The binder covers a patch of a lipocalin-like domain-containing protein from Hyphomicrobiales where an acidic helix lies beside a loop of mixed polar and nonpolar residues, with strands and other loops at the margins. It is a 74-residue minibinder that meets this surface mainly through its second and third helices. Every structure and outcome here is computed, and none rests on a binding measurement.

Target sequence: MATAEALLGTWKMISWTRELVATGAVTDAMGSDPVGYISYQPDGRMMALVLDRNRVKPVGSAPSPEEKIDLFDSMLAYAAAYTLEDDKVTHHVDAAWNPTWQIDLIRPYTLVGDRLVISGAPGHDPATGEAVIYRMEFRKV

Starting binder sequence: SEEQRRRFREILARMEGIVDDLERGAIPASPAVFAEFNELTRELSEAHDRGEDVDKEVVRGLVRARAKFRRLLQ

Backbone model:
Amino acid sequence: MATAEALLGTWKMISWTRELVATGAVTDAMGSDPVGYISYQPDGRMMALVLDRNRVKPVGSAPSPEEKIDLFDSMLAYAAAYTLEDDKVTHHVDAAWNPTWQIDLIRPYTLVGDRLVISGAPGHDPATGEAVIYRMEFRKV
Amino acid sequence: SEEQRRRFREILARMEGIVDDLERGAIPASPAVFAEFNELTRELSEAHDRGEDVDKEVVRGLVRARAKFRRLLQ
Repeated sequence: MATAEALLGTWKMISWTRELVATGAVTDAMGSDPVGYISYQPDGRMMALVLDRNRVKPVGSAPSPEEKIDLFDSMLAYAAAYTLEDDKVTHHVDAAWNPTWQIDLIRPYTLVGDRLVISGAPGHDPATGEAVIYRMEFRKV
Repeated sequence: SEEQRRRFREILARMEGIVDDLERGAIPASPAVFAEFNELTRELSEAHDRGEDVDKEVVRGLVRARAKFRRLLQ
């Protein structure tokens, strides 16, 4: 359990992974070395920006349709109000790069020293339907 | 250089091979396969980002291979 004050500040992402529950196999959710930040502010707002480090720069002056899809699929960006409970933070997303993310995101978390781990509720692999657990790990800036 | 351009084409060809093998079930969708595909992506994307002589068709191929890889995981 962490206090609201301990969560305040900017956190730099270390990893974003998914674990297949049945086998324990772990794969990357946003490339092998994501770049990103999450910040929680005293005014009750938070922001997140996470990118695949290896996003491909478009070849021309404007991205092609395929390039746009790759750029859209290789990032996450949103702003939200947040509320804290004992072992979870809820992000009430009201602005996102993908409007389907403008929902309440209920996130179990742990906070030990300068390390924040935010887990998704058990989810499902969109390709196979199998149960997965997403984990995002951060270190305090 | 011509040697660098050849190397970049070889990297893309390997990525395309991985995607083709996954599509037909010739290899499993394992952590090792993910790691190799991601490392090849990194190598080619970084070279392109640094302004090295990566052919535009290779960059477009990279984007297509990444899109196919993502669809196989969805």

Each candidate makes one replacement in the parent, the best design up to that point, and is compared with it. Replacements are always in the binder.

What does R66M do, given that R66 in the binder's third helix forms salt bridges with target D52 and D70 and rests against target V56? Predicted binding is greatly reduced, and the candidate cannot be placed reliably on the target. Methionine is long and flexible but uncharged, so the likely cause is that these aspartates lose their positive partner.

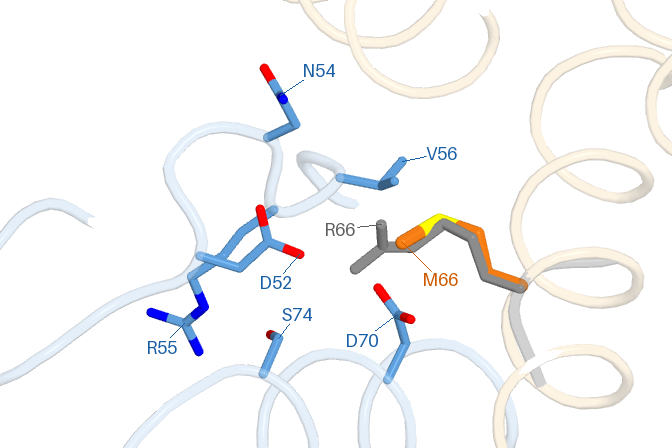
R66M overlaid on the parent's pose near target D52, N54, R55, V56, D70 and S74, with the old side chain gray, the new one orange and target residues blue. Here and below, any dashes link polar atoms that lie close in one sampled model; the text goes by what most predictions agree on, which may be fewer bonds.

In the binder's second helix, N38 lies against target S32. How does N38E fare? Predicted binding is essentially unchanged, and the parent stays. The glutamate comes close to the like charge of target D52, but any repulsion appears too mild to matter.

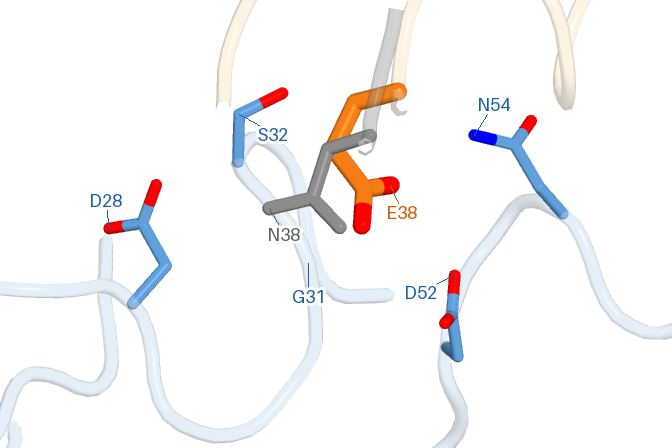
N38E with target D28, G31, S32, D52 and N54.

What if the same asparagine, next to target S32, takes the shorter acid in N38D? The modelled interaction is about as strong as the parent's, so N38 is retained. The aspartate only grazes target G31, S32 and N54. Elsewhere, binder T41 gains contact with target N54, while binder K56 loses contact with target V59. Together, the two acids suggest that little depends on position 38.

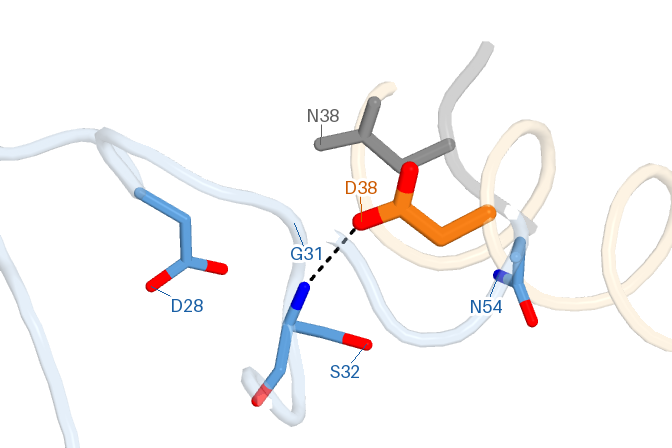
N38D with target D28, G31, S32 and N54.

Binder V63, in the third helix, nestles among target V56, E66 and E67. What follows from V63F? The modelled interaction gets much weaker, with no dependable bound arrangement. A phenyl ring is probably too large for the space that valine fills between the target's loop and helix.

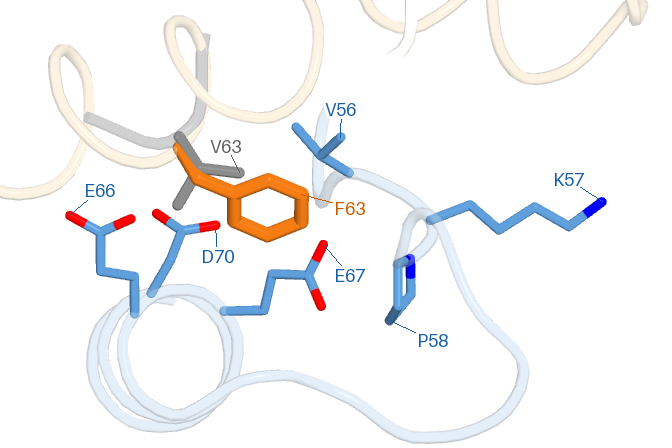
V63F with target V56, K57, P58, E66, E67 and D70.

How does R60Q compare, when this third-helix arginine only brushes target V59? Predicted binding stays about level, and the replacement is not adopted. The glutamine makes no lasting contact with the target, so the arginine's charge and reach seem to contribute little here.

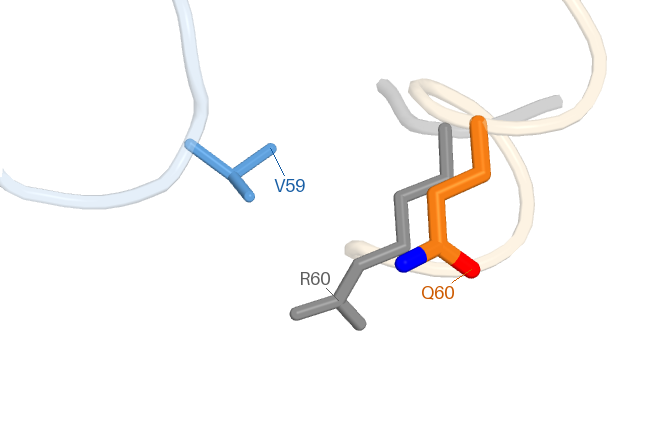
R60Q with target V59.

S30 sits in a binder loop and has no consistent contact with the target. What is the effect of S30T? Affinity is expected to remain much the same, and the parent is kept. Threonine also stays clear of the target, presumably leaving its extra methyl group nothing to engage.

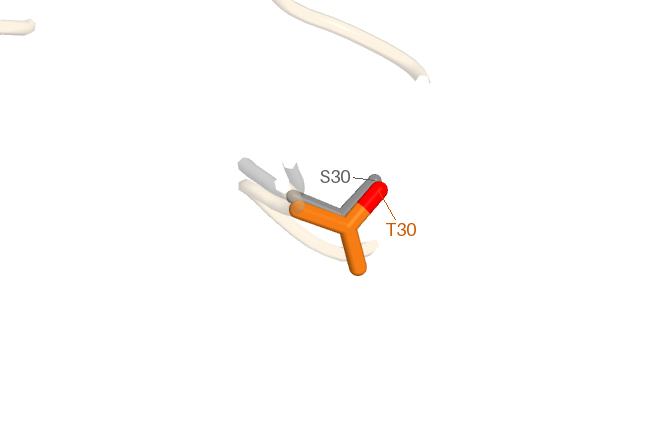
S30T, with no target residue near enough to be drawn.

Binder S45, in the second helix, touches target N54 and hydrogen-bonds to the backbone of target N54 and R55. What happens with S45E? This replacement is predicted to weaken binding sharply, and the binder's placement becomes uncertain. Serine can donate a hydrogen bond at close quarters. Glutamate normally cannot, and it probably forces both bulk and negative charge against the loop's backbone.

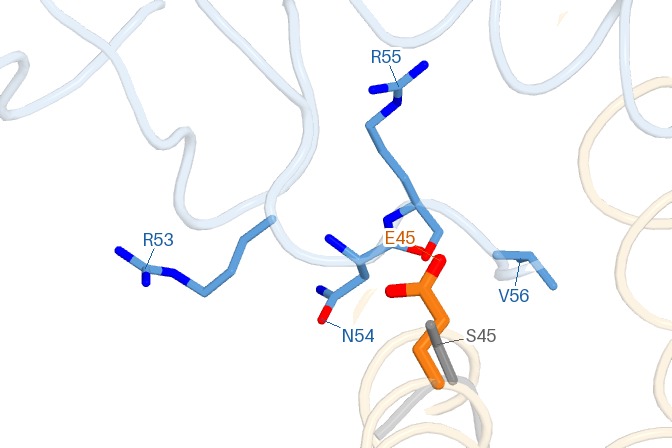
S45E overlaid on the parent's pose, with target R53, N54, R55 and V56.

What comes of R70Y, which replaces a third-helix arginine that forms a salt bridge with target D70 and leans on target D73? Predicted binding is far weaker, and no trustworthy complex emerges. Tyrosine offers a broad ring and a hydroxyl, which apparently cannot stand in for a flexible, positive side chain on this acidic surface.

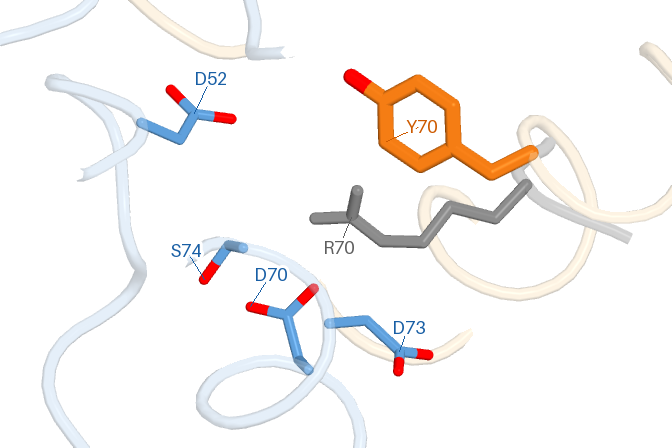
R70Y overlaid on the parent's pose, with target D52, D70, D73 and S74.

Binder A67, also in the third helix, makes no regular contact with the target. Where does A67I lead? The modelled interaction gets much stronger, and this candidate becomes the parent. The isoleucine lies against target E66, I69 and D70. It probably fills a gap that alanine leaves open, meeting the target's isoleucine and the carbon portions of the acidic residues. Even a charged helix offers some nonpolar surface.

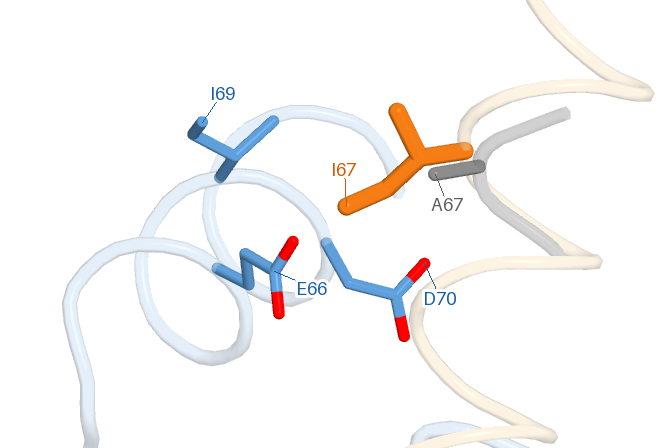
A67I with target E66, I69 and D70.

Near the end of the binder's third helix, L72 makes only glancing contact with target A127. What does L72F do to the new parent? It is expected to reduce affinity greatly, and it leaves no convincing bound position. So slight a contact does not explain the loss. The ring might disturb the packing of the binder's own helices, but that is conjecture.

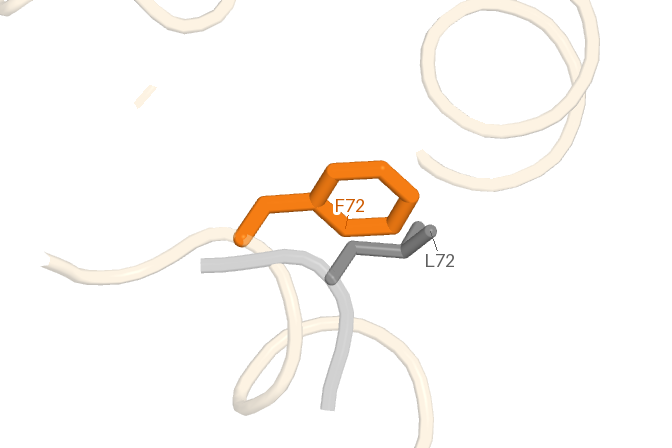
L72F overlaid on the parent's pose, with no target residue near enough to be drawn.

With I67 in place, binder R66 still pairs with target D52 and D70, and it presses against target V56 and D70. How does R66M behave in this setting? Once more, predicted binding falls steeply and the binder cannot be positioned with confidence. The neighbouring isoleucine's packing seems unable to make up for the missing salt bridges.

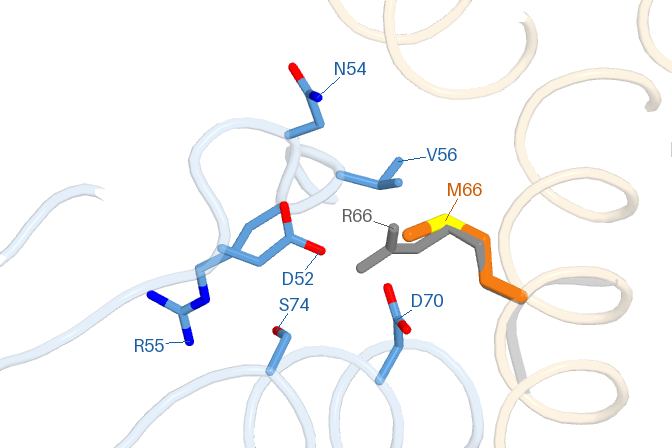
R66M overlaid on the pose of the A67I parent, with target D52, N54, R55, V56, D70 and S74.

The binder ends in Q74, which in this parent just skims target P126. What is the result of Q74I? Predicted binding is about the same, so the glutamine remains. The isoleucine does settle against target T128, but a contact at the end of the chain, where mobility is likely, may be worth little.

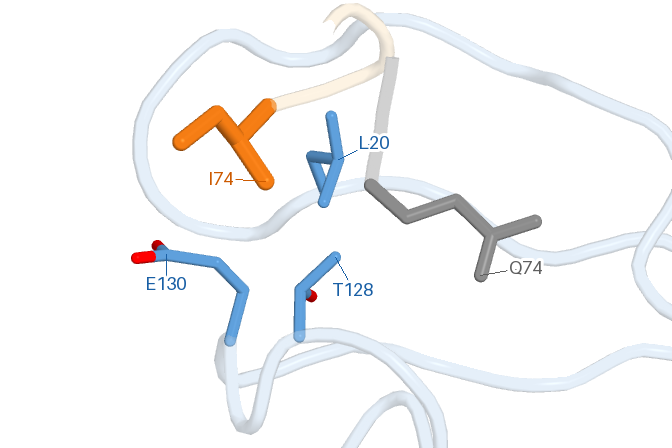
Q74I, with the parent overlaid on the candidate's pose and target L20, T128 and E130 drawn.

How does V63L affect the spot where the binder's valine meets target V56, E66 and E67? The modelled interaction gets weaker, and valine is kept. Leucine touches target V56, E67 and D70, but no longer E66. Binder V59 also loses contact with the target's own V59, and binder R66 stops resting on target V56 and D70. As with phenylalanine, size is the likely trouble, with the longer side chain nudging its neighbours out of place.

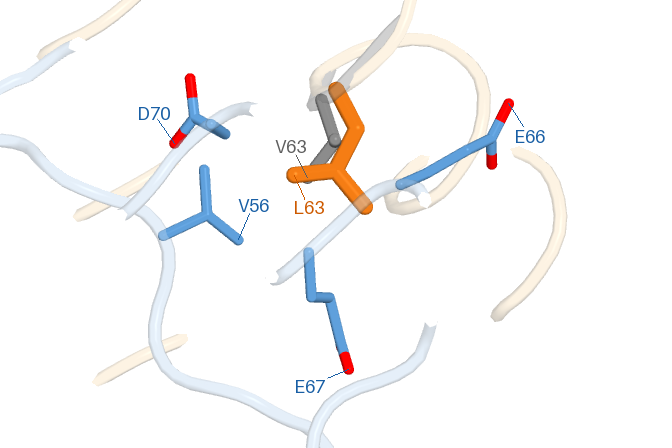
V63L with target V56, E66, E67 and D70.

Binder R42, in the second helix, lies along target N54. What does R42D bring? Predicted binding is severely reduced, with no well-defined complex. Aspartate is probably too short to preserve the contact, and it reverses a charge facing a largely acidic site. It is also less favourable in a helix, and this candidate cannot separate those effects.

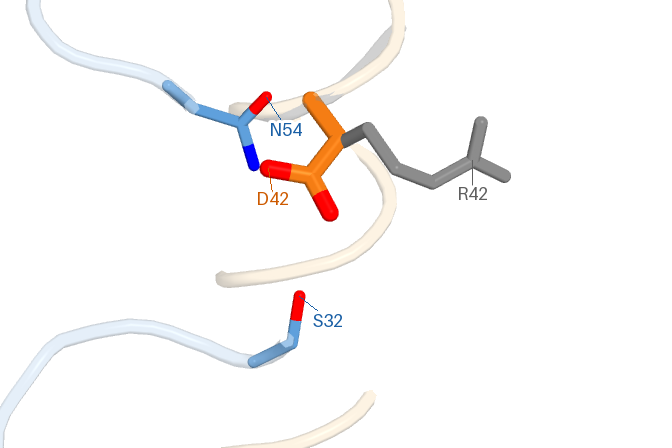
R42D overlaid on the parent's pose, with target S32 and N54.

What about R66Q, which puts a polar amide where the binder's arginine bridges target D52 and D70 and touches target V56? A large drop in affinity is predicted, and the binding mode is unresolved. Glutamine can form hydrogen bonds, but it is shorter than arginine and neutral. Taken with methionine, it suggests that this position needs a positive charge that reaches the aspartates.

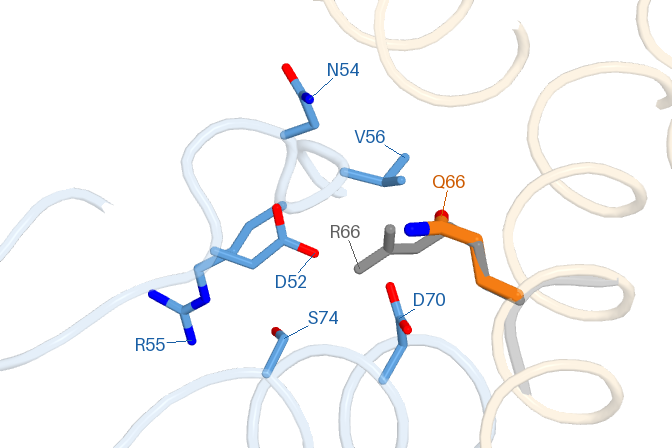
R66Q overlaid on the parent's pose, with target D52, N54, R55, V56, D70 and S74.

Binder D49, in the second helix, scarcely reaches target K57. How does D49N turn out? It is predicted to strengthen binding, and this candidate becomes the parent. The asparagine hydrogen-bonds to the backbone of target R55 and K57, while binder S45 gives up its hydrogen bonds to the backbone of target N54 and R55. A plausible reason for the net gain is that an amide can both donate to and accept from a backbone, whereas a carboxylate can only accept.

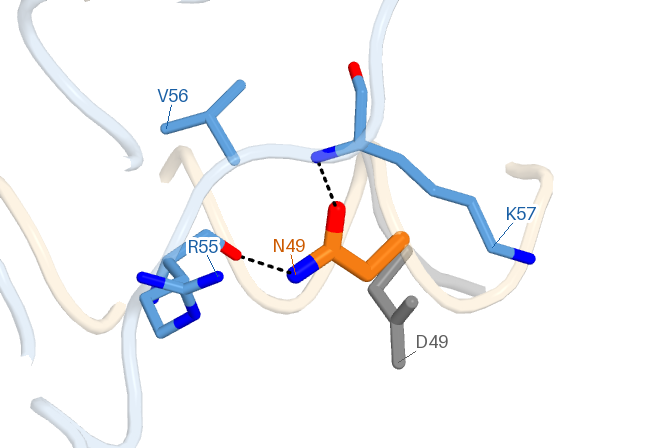
D49N with target R55, V56 and K57.

The best design of the series is D49N/A67I, whose predicted binding is greatly improved over the start and whose interface is modelled with confidence.

Its sequence: SEEQRRRFREILARMEGIVDDLERGAIPASPAVFAEFNELTRELSEAHNRGEDVDKEVVRGLVRARIKFRRLLQ

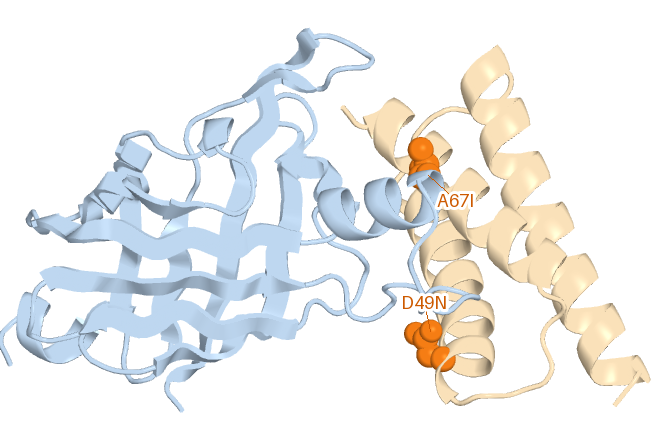
The whole D49N/A67I complex, with the target pale blue, the binder pale orange and the side chains that differ from the start as orange spheres.

Against the target's acidic helix, the predictions favor long positive side chains alongside closely fitted nonpolar ones. That means arginine at binder position 66 for target D52 and D70, arginine at 70 for target D70, a compact valine at 63, and isoleucine at 67 to reach target E66, I69 and D70. Along the target's loop from N54 to K57, they favor a binder with arginine at 42, a small residue such as serine at 45, and asparagine at 49 to bond with the backbone.

Other modelled contacts complete the interface, though no candidate tests them. Binder P31 and F34 meet target T27, binder H48 bonds to the backbone of target K57, binder V59 and L62 touch target V59 and V56 respectively, and binder R64 pairs with target E66.

The replacements tried at binder positions 30, 38, 60 and 74 make little predicted difference. The predictions argue against removing the positive charge at 66 or 70, enlarging the side chain at 63, putting an acid at 42 or 45, or placing phenylalanine at 72.